The target was ADP-ribosylation factor-like protein 6 from Paramecium: MGGAFGKRKVQVLVVGLDNSGKTSIINALKNEKNATVAPTVGFNKDSVEKFNLNFQFSDMSGQNQYRGMWEQYATKIDGLIFVIDSSDKIRFGIALDEFKLLLETPGFSKDLPILVYANKQDSPDAQNPQFFIDYLELKQYKNPSQCFAGSAKTGVGLDQGLEWLSAKIQQVKPK

The starting design was an 81-residue minibinder: MVEKYEDFSDEEAKEKAIEFVEKYKEGKIDPEKDEDDLKEFSIWLQEKMFKSRKNKKLYKRFRRLYLDIYRIIKDIQKRKQ

The two are predicted to dock like this:
Amino acid sequence: MGGAFGKRKVQVLVVGLDNSGKTSIINALKNEKNATVAPTVGFNKDSVEKFNLNFQFSDMSGQNQYRGMWEQYATKIDGLIFVIDSSDKIRFGIALDEFKLLLETPGFSKDLPILVYANKQDSPDAQNPQFFIDYLELKQYKNPSQCFAGSAKTGVGLDQGLEWLSAKIQQVKPK
Amino acid sequence: MVEKYEDFSDEEAKEKAIEFVEKYKEGKIDPEKDEDDLKEFSIWLQEKMFKSRKNKKLYKRFRRLYLDIYRIIKDIQKRKQ
């Protein structure tokens, strides 16, 4: 079927610790009425049409998977979403380890936009996005990067992050 | 900020971590009395770990201590479920 009526498909990898809210964020982004376009496409499980793009989300977990990830996906993904439970202070160190492991994987693209969701901002214990910009040392990477406050529970903040990611993806030439 | 541990030296941090680990091994960790202190110590260790990130030996030391304490906390929380 012709691409003249379809939005550009972009592959976005979603990463984060278990119980960080990765799946909940993807589901919250899909819950708009227009996201149901995917059922006719069938098994396009994590597809969202927003901001002139058709986002294809892939959920990845487990540290062993990072080792071969960039060799396999380096030319196939257009963006990265890293999800942190911003209220779970005892796991910030674990999350930092996962983030560094991912970015230090051989073959990691320096051009890949990185969206960080500081999730669970509905919690009174949540740290703000600036804390994670500093904690993850986002400014030290050449990648376009930003951290947005978000809540999968309320939906607040999620579209702002995805809009930012859309803009960064569209600034890079289509493959 | 975790004020209780603010002035701990590196050696005091190690001694405190050993104290918790030994108490845990002996089955003497009381979730109601110790969980908050473990959490505060864990957060402080993470701050030290991050602040020492340019010193490979010191980073690995604090990271090891943090992981030991985190494992105890996770076990306590699992038991409460």
């Amino acid at each position: 079927m012709g691409g003249a009526f379809g939005k550009r498909k972009v592959q976005v990898l979603v990463v984060g610790l278990d119980n960080s809210g990765k799946t909940s964020i993807i589901n919250a982004l899909k819950n708009e009425k227009n996201a149901t376009v995917a059922p006719t496409v069938g098994f396009n499980k994590d597809s969202v049409e927003k901001f002139n793009l058709n986002f294809q989300f892939s959920d990845m977990s487990g540290q062993n998977q990072y080792r071969g990830m960039w060799e396999q996906y380096a030319t196939k993904i257009d963006g990265l979403i890293f999800v942190i439970d911003s209220s779970d202070k005892i796991r910030f160190g674990i999350a930092l380890d996962e983030f560094k492991l991912l970015l230090e994987t051989p073959g990691f693209s320096k051009d890949l936009p990185i969206l960080v969701y500081a999730n669970k901002q509905d919690s009174p214990d949540a740290q703000n996005p600036q804390f994670f910009i500093d904690y993850l040392e986002l400014k030290q990477y050449k990648n376009p990067s930003q951290c947005f406050a978000g809540s999968a529970k309320t939906g607040v903040g999620l579209d702002q992050g995805l809009e930012w990611l859309s803009a960064k993806i569209q600034q890079v030439k289509p493959k | 900020m975790v004020e209780k541990y603010e002035d701990f030296s590196d050696e005091e941090a190690k001694e405190k971590a050993i104290e918790f680990v030994e108490k845990y091994k002996e089955g003497k960790i009381d979730p109601e009395k110790d969980e908050d202190d473990l959490k505060e110590f864990s957060i402080w260790l993470q701050e030290k770990m991050f602040k020492s990130r340019k010193n490979k030996k010191l980073y690995k030391r604090f990271r090891r201590l943090y992981l030991d304490i985190y494992r105890i906390i996770k076990d306590i929380q699992k038991r409460k479920q």

The binder's second and third helices lay against a helical stretch of the target running from K89 to K100. This surface offered the hydrophobic I90, F92 and I94, a backbone left accessible around G93, and the charges of R91 and D97. Beside it sat Y135, in another helix, and E137, in a loop. Every residue numbered 89 or higher here is the target's, and the rest are the binder's. All structures and binding effects were computed, and none was measured. Each variant was compared with the parent, the best design up to that point.

The first variant was E47I/Q77E. E47, on helix 2, had no lasting contact with the target, and Q77, on helix 3, only grazed I90. The pair was predicted to improve binding and was carried forward. E77 formed a salt bridge with the target's R91, while I47 stayed out of contact. Elsewhere, Y70 gained a hydrogen bond to R91 and Y66 one to the G93 backbone, Y59 switched its hydrogen bond from D97 to K100, and M49 came off G93. The new charge pair was the likeliest source of the gain, though neither swap was tested alone.

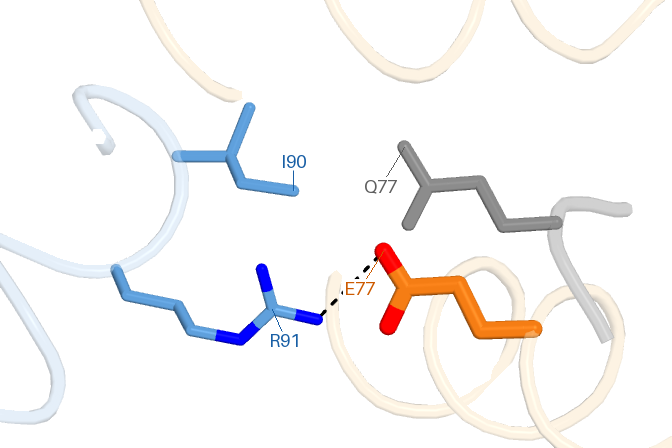
Q77E beside the target's I90 and R91, with the old side chain in gray, the new one in orange and target residues in blue. The close-ups each come from a single predicted structure, whose polar contacts are dashed; some don't hold up in repeat predictions, and the text doesn't count them.

R53K/R63N changed two arginines that formed salt bridges: R53, in a loop, with the target's E137, and R63, on helix 3, with D97. This variant scored far below the parent. K53 kept its bridge and added a hydrogen bond to the Y135 backbone, whereas N63 offered D97 only a neutral hydrogen bond. That pointed to the lost charge at 63, without clearing the lysine.

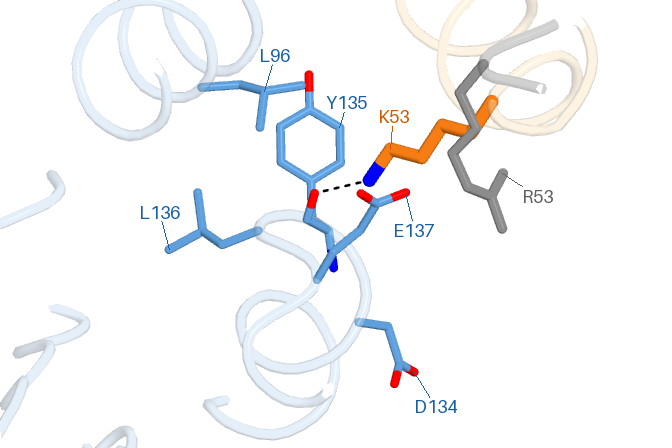
R53K near the target's D134, Y135 and E137.

In L67R/E77Q, both on helix 3, the leucine had brushed I94 and D97, and the glutamate had paired with R91. Predicted affinity was much lower, and the binder could not be placed reliably. Removing the salt bridge probably cost something, but the starting design had docked with Q77, so a bulky charge beside the hydrophobic I94 was also suspect.

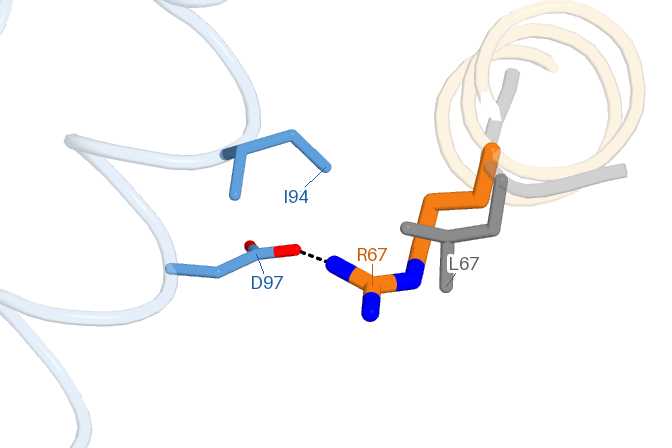
L67R with the target's I94 and D97.

F50M replaced a helix 2 phenylalanine that rested against the target's Y135. The swap was predicted to be beneficial, and this design became the parent. M50 rested against the same tyrosine, and Q46 lost its hydrogen bond to the I90 backbone. Those contacts did not explain the gain, although a flexible methionine may have fitted against the ring more easily.

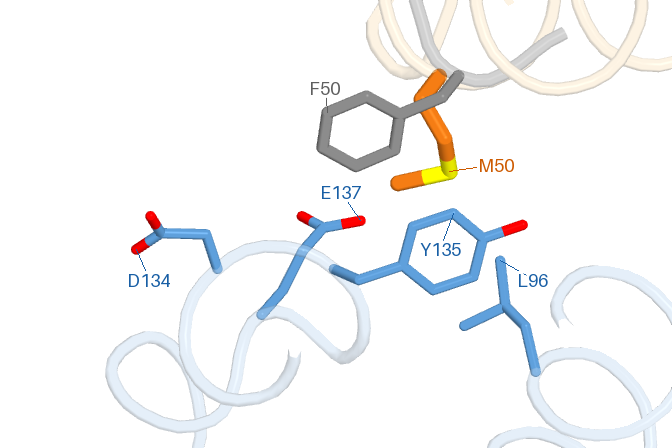
F50M among the target's L96, D134, Y135 and E137.

K39Q/Y70P altered helix 2, where K39 leaned on I90, and helix 3, where Y70 lay against R91 and I94 and hydrogen-bonded to R91. The variant was predicted to bind far more weakly. No dependable model of the complex emerged. Proline was the natural suspect, since it removes the aromatic ring and disrupts helical hydrogen bonding, but K39Q may have contributed.

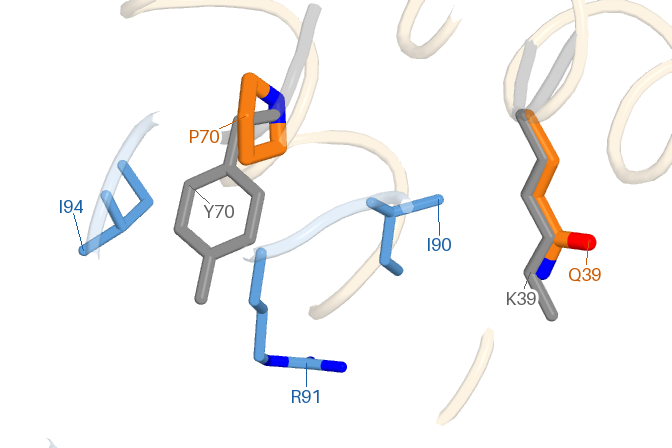
Y70P and K39Q laid onto the parent's pose, with the target's I90, R91 and I94.

Q46N shortened a helix 2 glutamine that hydrogen-bonded both to the target's backbone, at K89 and G93, and to Y135. On its own, this swap was predicted to be strongly deleterious. N46 kept only the bond to Y135. Asparagine carries the same amide on a chain one methylene shorter, apparently too short to connect both parts of the site.

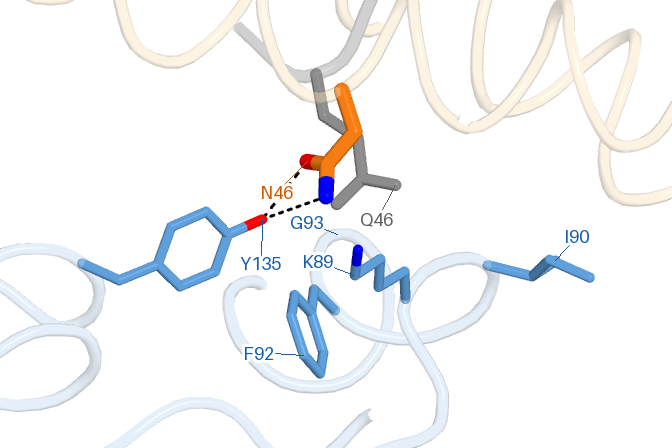
Q46N with the target's K89, G93 and Y135.

Q46A/R53Y cut that glutamine back to a methyl group and replaced R53, which in this parent only skimmed E137. It scored well below the parent, and its placement on the target was uncertain. Alanine could make none of the glutamine's side-chain hydrogen bonds, which may have been enough, though tyrosine also took away a positive charge near E137.

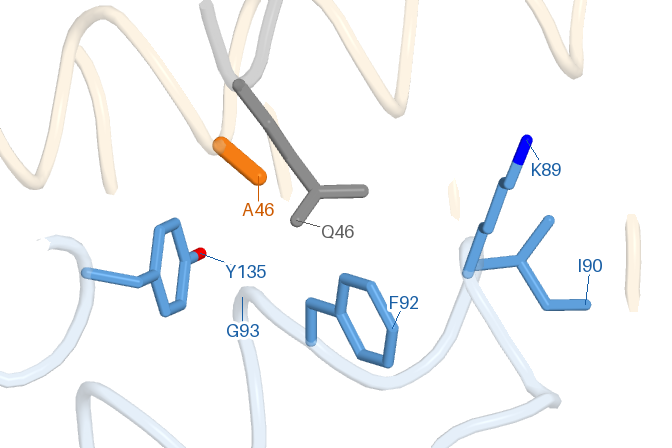
Q46A beside the target's K89, G93 and Y135.

Q46N/R53K made conservative swaps at the same positions, the glutamine linking K89, G93 and Y135 and the arginine at the edge of E137. The combination was predicted to impair binding severely. This time N46 held the K89 and G93 backbone but lost Y135, again suggesting that it could reach only one side at a time. K53 made a salt bridge with E137 and a hydrogen bond to the Y135 backbone, yet these did not make up the difference.

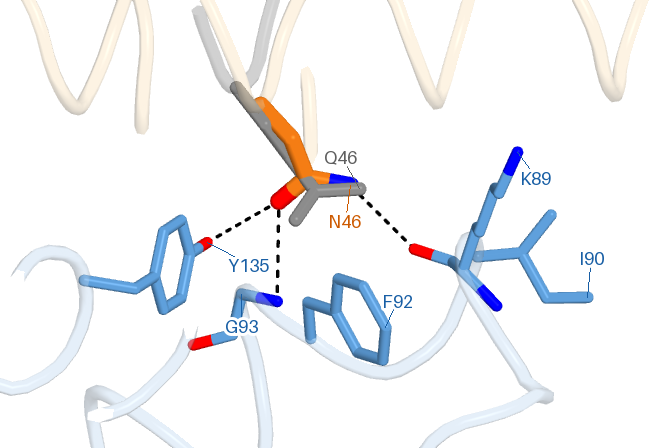
Q46N, from the Q46N/R53K variant, with the target's K89, G93 and Y135.

Y24H changed a helix 1 tyrosine that had no persistent contact with the target. It was predicted to be neutral, and the parent was retained. The histidine also stayed clear, so there was presumably little to gain or lose.

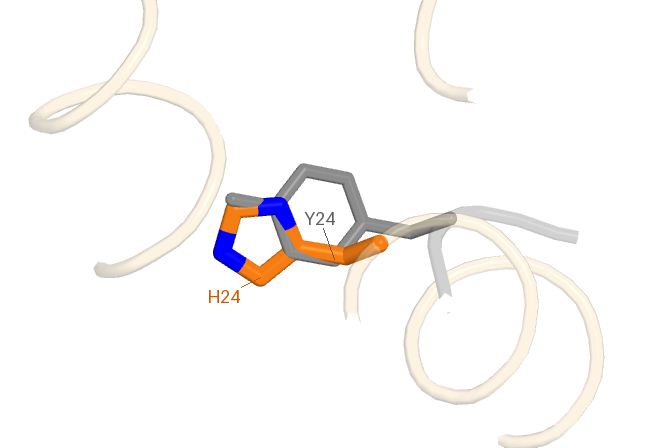
Y24H, with no target residue close enough to be drawn.

K23M replaced the neighboring lysine, likewise away from the interface. Predicted affinity was essentially unchanged, and the swap was not kept. M23 found no partner on the target, and the lysine's charge seemed dispensable.

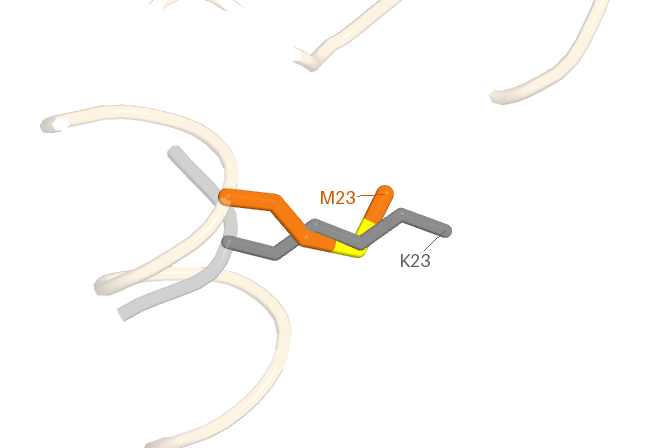
K23M, with no target residue near enough to show.

K39E/Q46N reversed the charge of the lysine lying on I90 and shortened the glutamine bonded to K89, G93 and Y135. The pair scored far below the parent and yielded no trustworthy pose. Q46N alone had already been costly but had still docked, so the glutamate may have added to the damage.

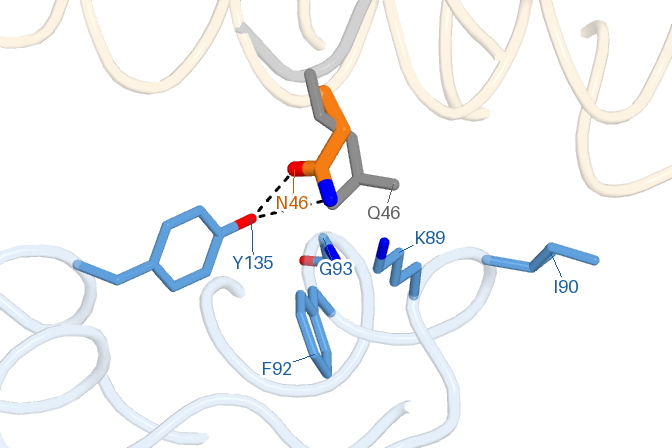
Q46N, from the K39E/Q46N variant, near the target's K89, G93 and Y135.

Q46V/Y66Q replaced both residues that hydrogen-bonded to the target's main chain around G93. Q46 approached from helix 2, while Y66, on helix 3, covered G93 and I94 and bonded to the backbone of I90, G93 and I94. Much weaker binding was predicted, with no well-defined complex. Valine has no polar group and glutamine lacks tyrosine's flat face, so either swap could have been responsible.

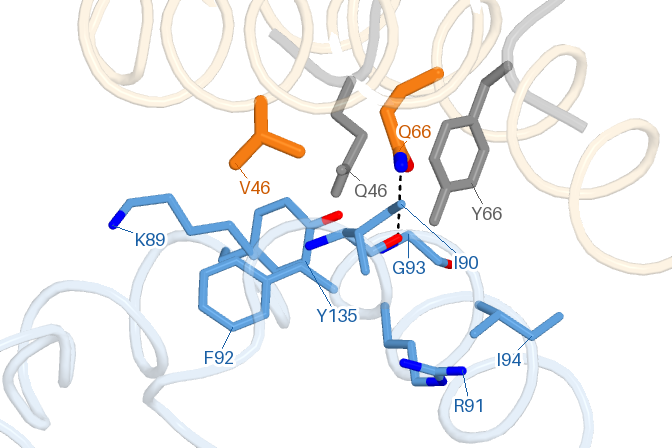
Y66Q and Q46V with the target's K89, I90, G93, I94 and Y135.

Q46Y/M50H put rings at the two helix 2 positions that met the target's Y135, Q46 by hydrogen bonding and M50 by packing. This was predicted to be highly deleterious, and the binder's position was left unresolved. Tyrosine was probably too large for the glutamine's space, and histidine may have been a poorer, more polar partner for Y135.

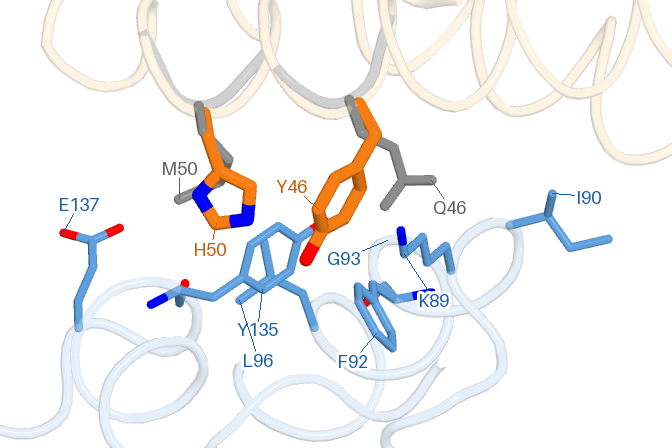
Q46Y and M50H laid onto the parent's pose, with the target's K89, G93, L96 and Y135.

Q46Y/R63E combined that tyrosine, in place of the glutamine spanning K89, G93 and Y135, with a swap of the arginine paired with D97. Predicted affinity fell steeply, and no convincing pose was found. Besides losing the amide at 46, the design would have faced D97 with a like charge.

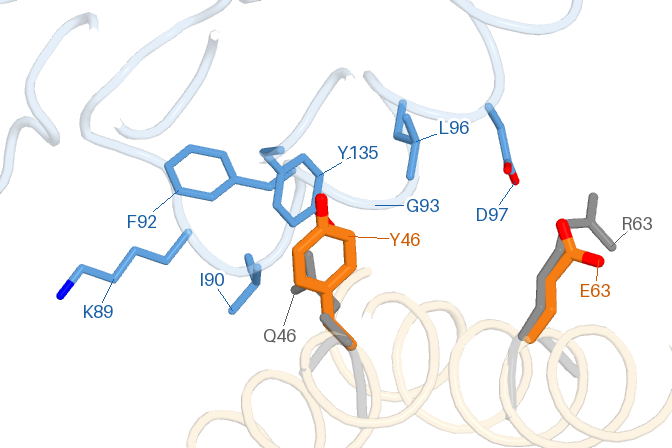
Q46Y and R63E laid onto the parent's pose, with the target's K89, G93, D97 and Y135.

Q46M exchanged the glutamine, with its bonds to K89, G93 and Y135, for a side chain of similar length. The variant was predicted to bind much more weakly and could not be docked with any certainty. Since methionine has the reach but no amide, filling the space was apparently not enough. Taken with Q46N, this suggested that both length and hydrogen bonding mattered.

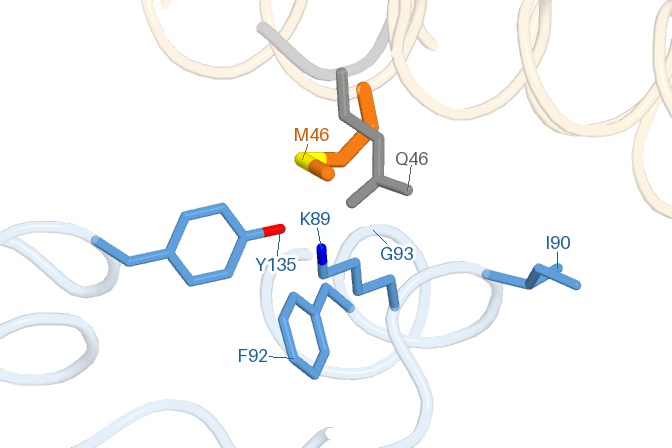
Q46M with the target's K89, G93 and Y135.

Y59M/R63E changed helix 3, where Y59 hydrogen-bonded to the target's K100 and R63 formed the bridge to D97. It scored far lower than the parent, with no reliable placement. Repulsion between E63 and D97 would fit the other losses involving position 63, but the missing tyrosine hydroxyl could also have counted.

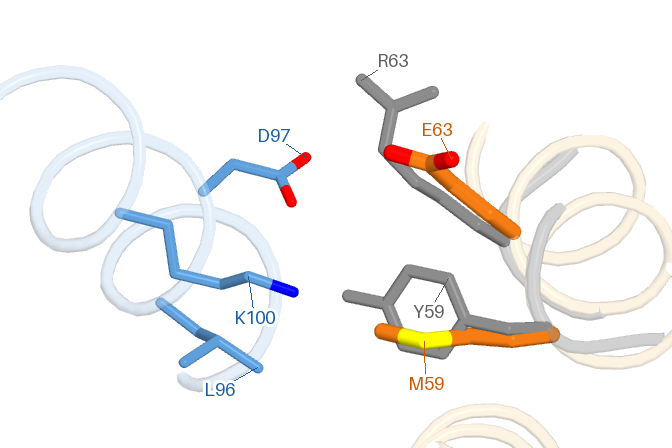
Y59M and R63E laid onto the parent's pose, with the target's L96, D97 and K100.

In E22R/I43W, the helix 1 glutamate had made no steady contact with the target, and the helix 2 isoleucine had sat against K89 and I90. The variant was predicted to bind more tightly and became the parent. W43 stayed on K89 and left I90, spreading instead over F92, Q127 and F131. Q46 now also packed against Y135, and I73 against I90. R22 remained out of contact, so the indole's coverage of an aromatic patch was the more plausible cause, though it was not isolated.

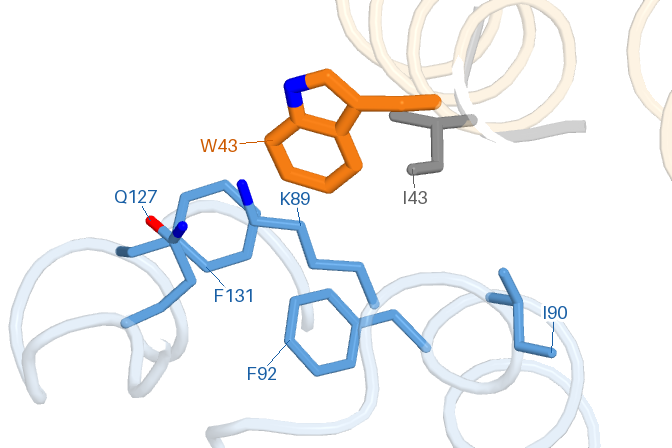
I43W with the target's K89, I90, F92, Q127 and F131.

F20L/Q46N paired a swap on helix 1, where F20 had no regular target contact, with shortening of Q46, which still bonded to K89, G93 and Y135. It was predicted to impair binding and was not kept. L20 made no contact, and N46 held on to Y135 but lost the backbone bonds. The asparagine's short reach probably told again, although F20L might have affected the binder's own packing.

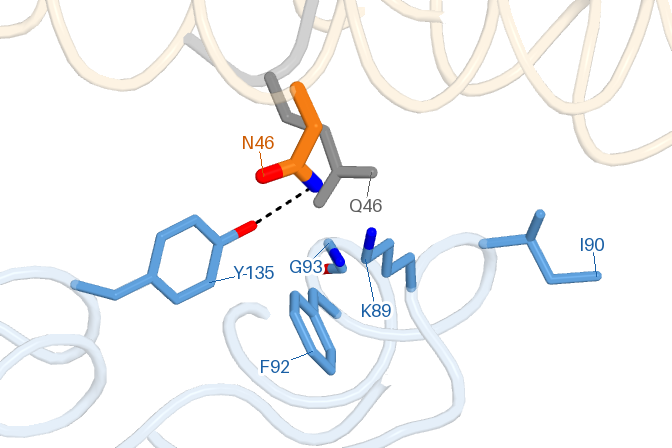
Q46N, from the F20L/Q46N variant, with the target's K89, G93 and Y135.

The best design overall carried E22R/I43W/E47I/F50M/Q77E, scored far above the start and had a confidently predicted interface: MVEKYEDFSDEEAKEKAIEFVRKYKEGKIDPEKDEDDLKEFSWWLQIKMMKSRKNKKLYKRFRRLYLDIYRIIKDIEKRKQ

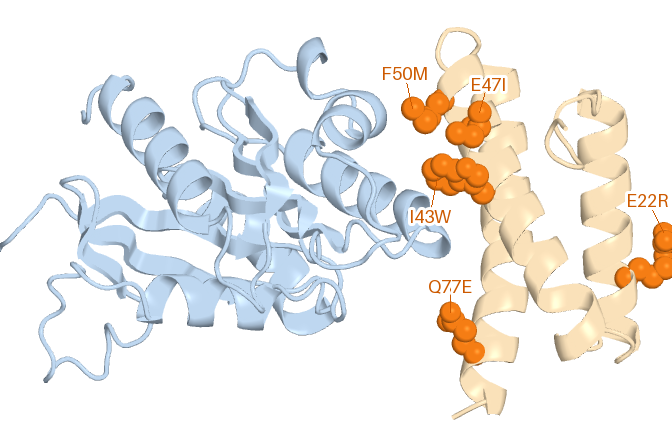
The final complex, with the target in pale blue, the binder in pale orange and side chains that differ from the start as orange spheres.

The predictions favored a binder that linked the target's K89 and G93 backbone to Y135 through a glutamine at 46, the best-supported requirement. Around it they favored broad hydrophobic coverage: tryptophan at 43 over F92 and F131, methionine at 50 against F131 and Y135, and tyrosines at 66 and 70 along G93, R91 and I94, with Y66 also bonding to the backbone. K39 and I73 covered I90. They also favored complementary charges, with glutamate at 77 for R91, arginine at 63 for D97 and arginine at 53 for E137. Apart from positions 46 and 50, these preferences rested on modelled contacts and paired swaps.

The predictions argued against shortening Q46 or removing its amide and, less directly, against a neutral or acidic residue facing D97, an arginine at 67 or a proline in helix 3. The single swaps at 23 and 24, away from the target, made no appreciable predicted difference.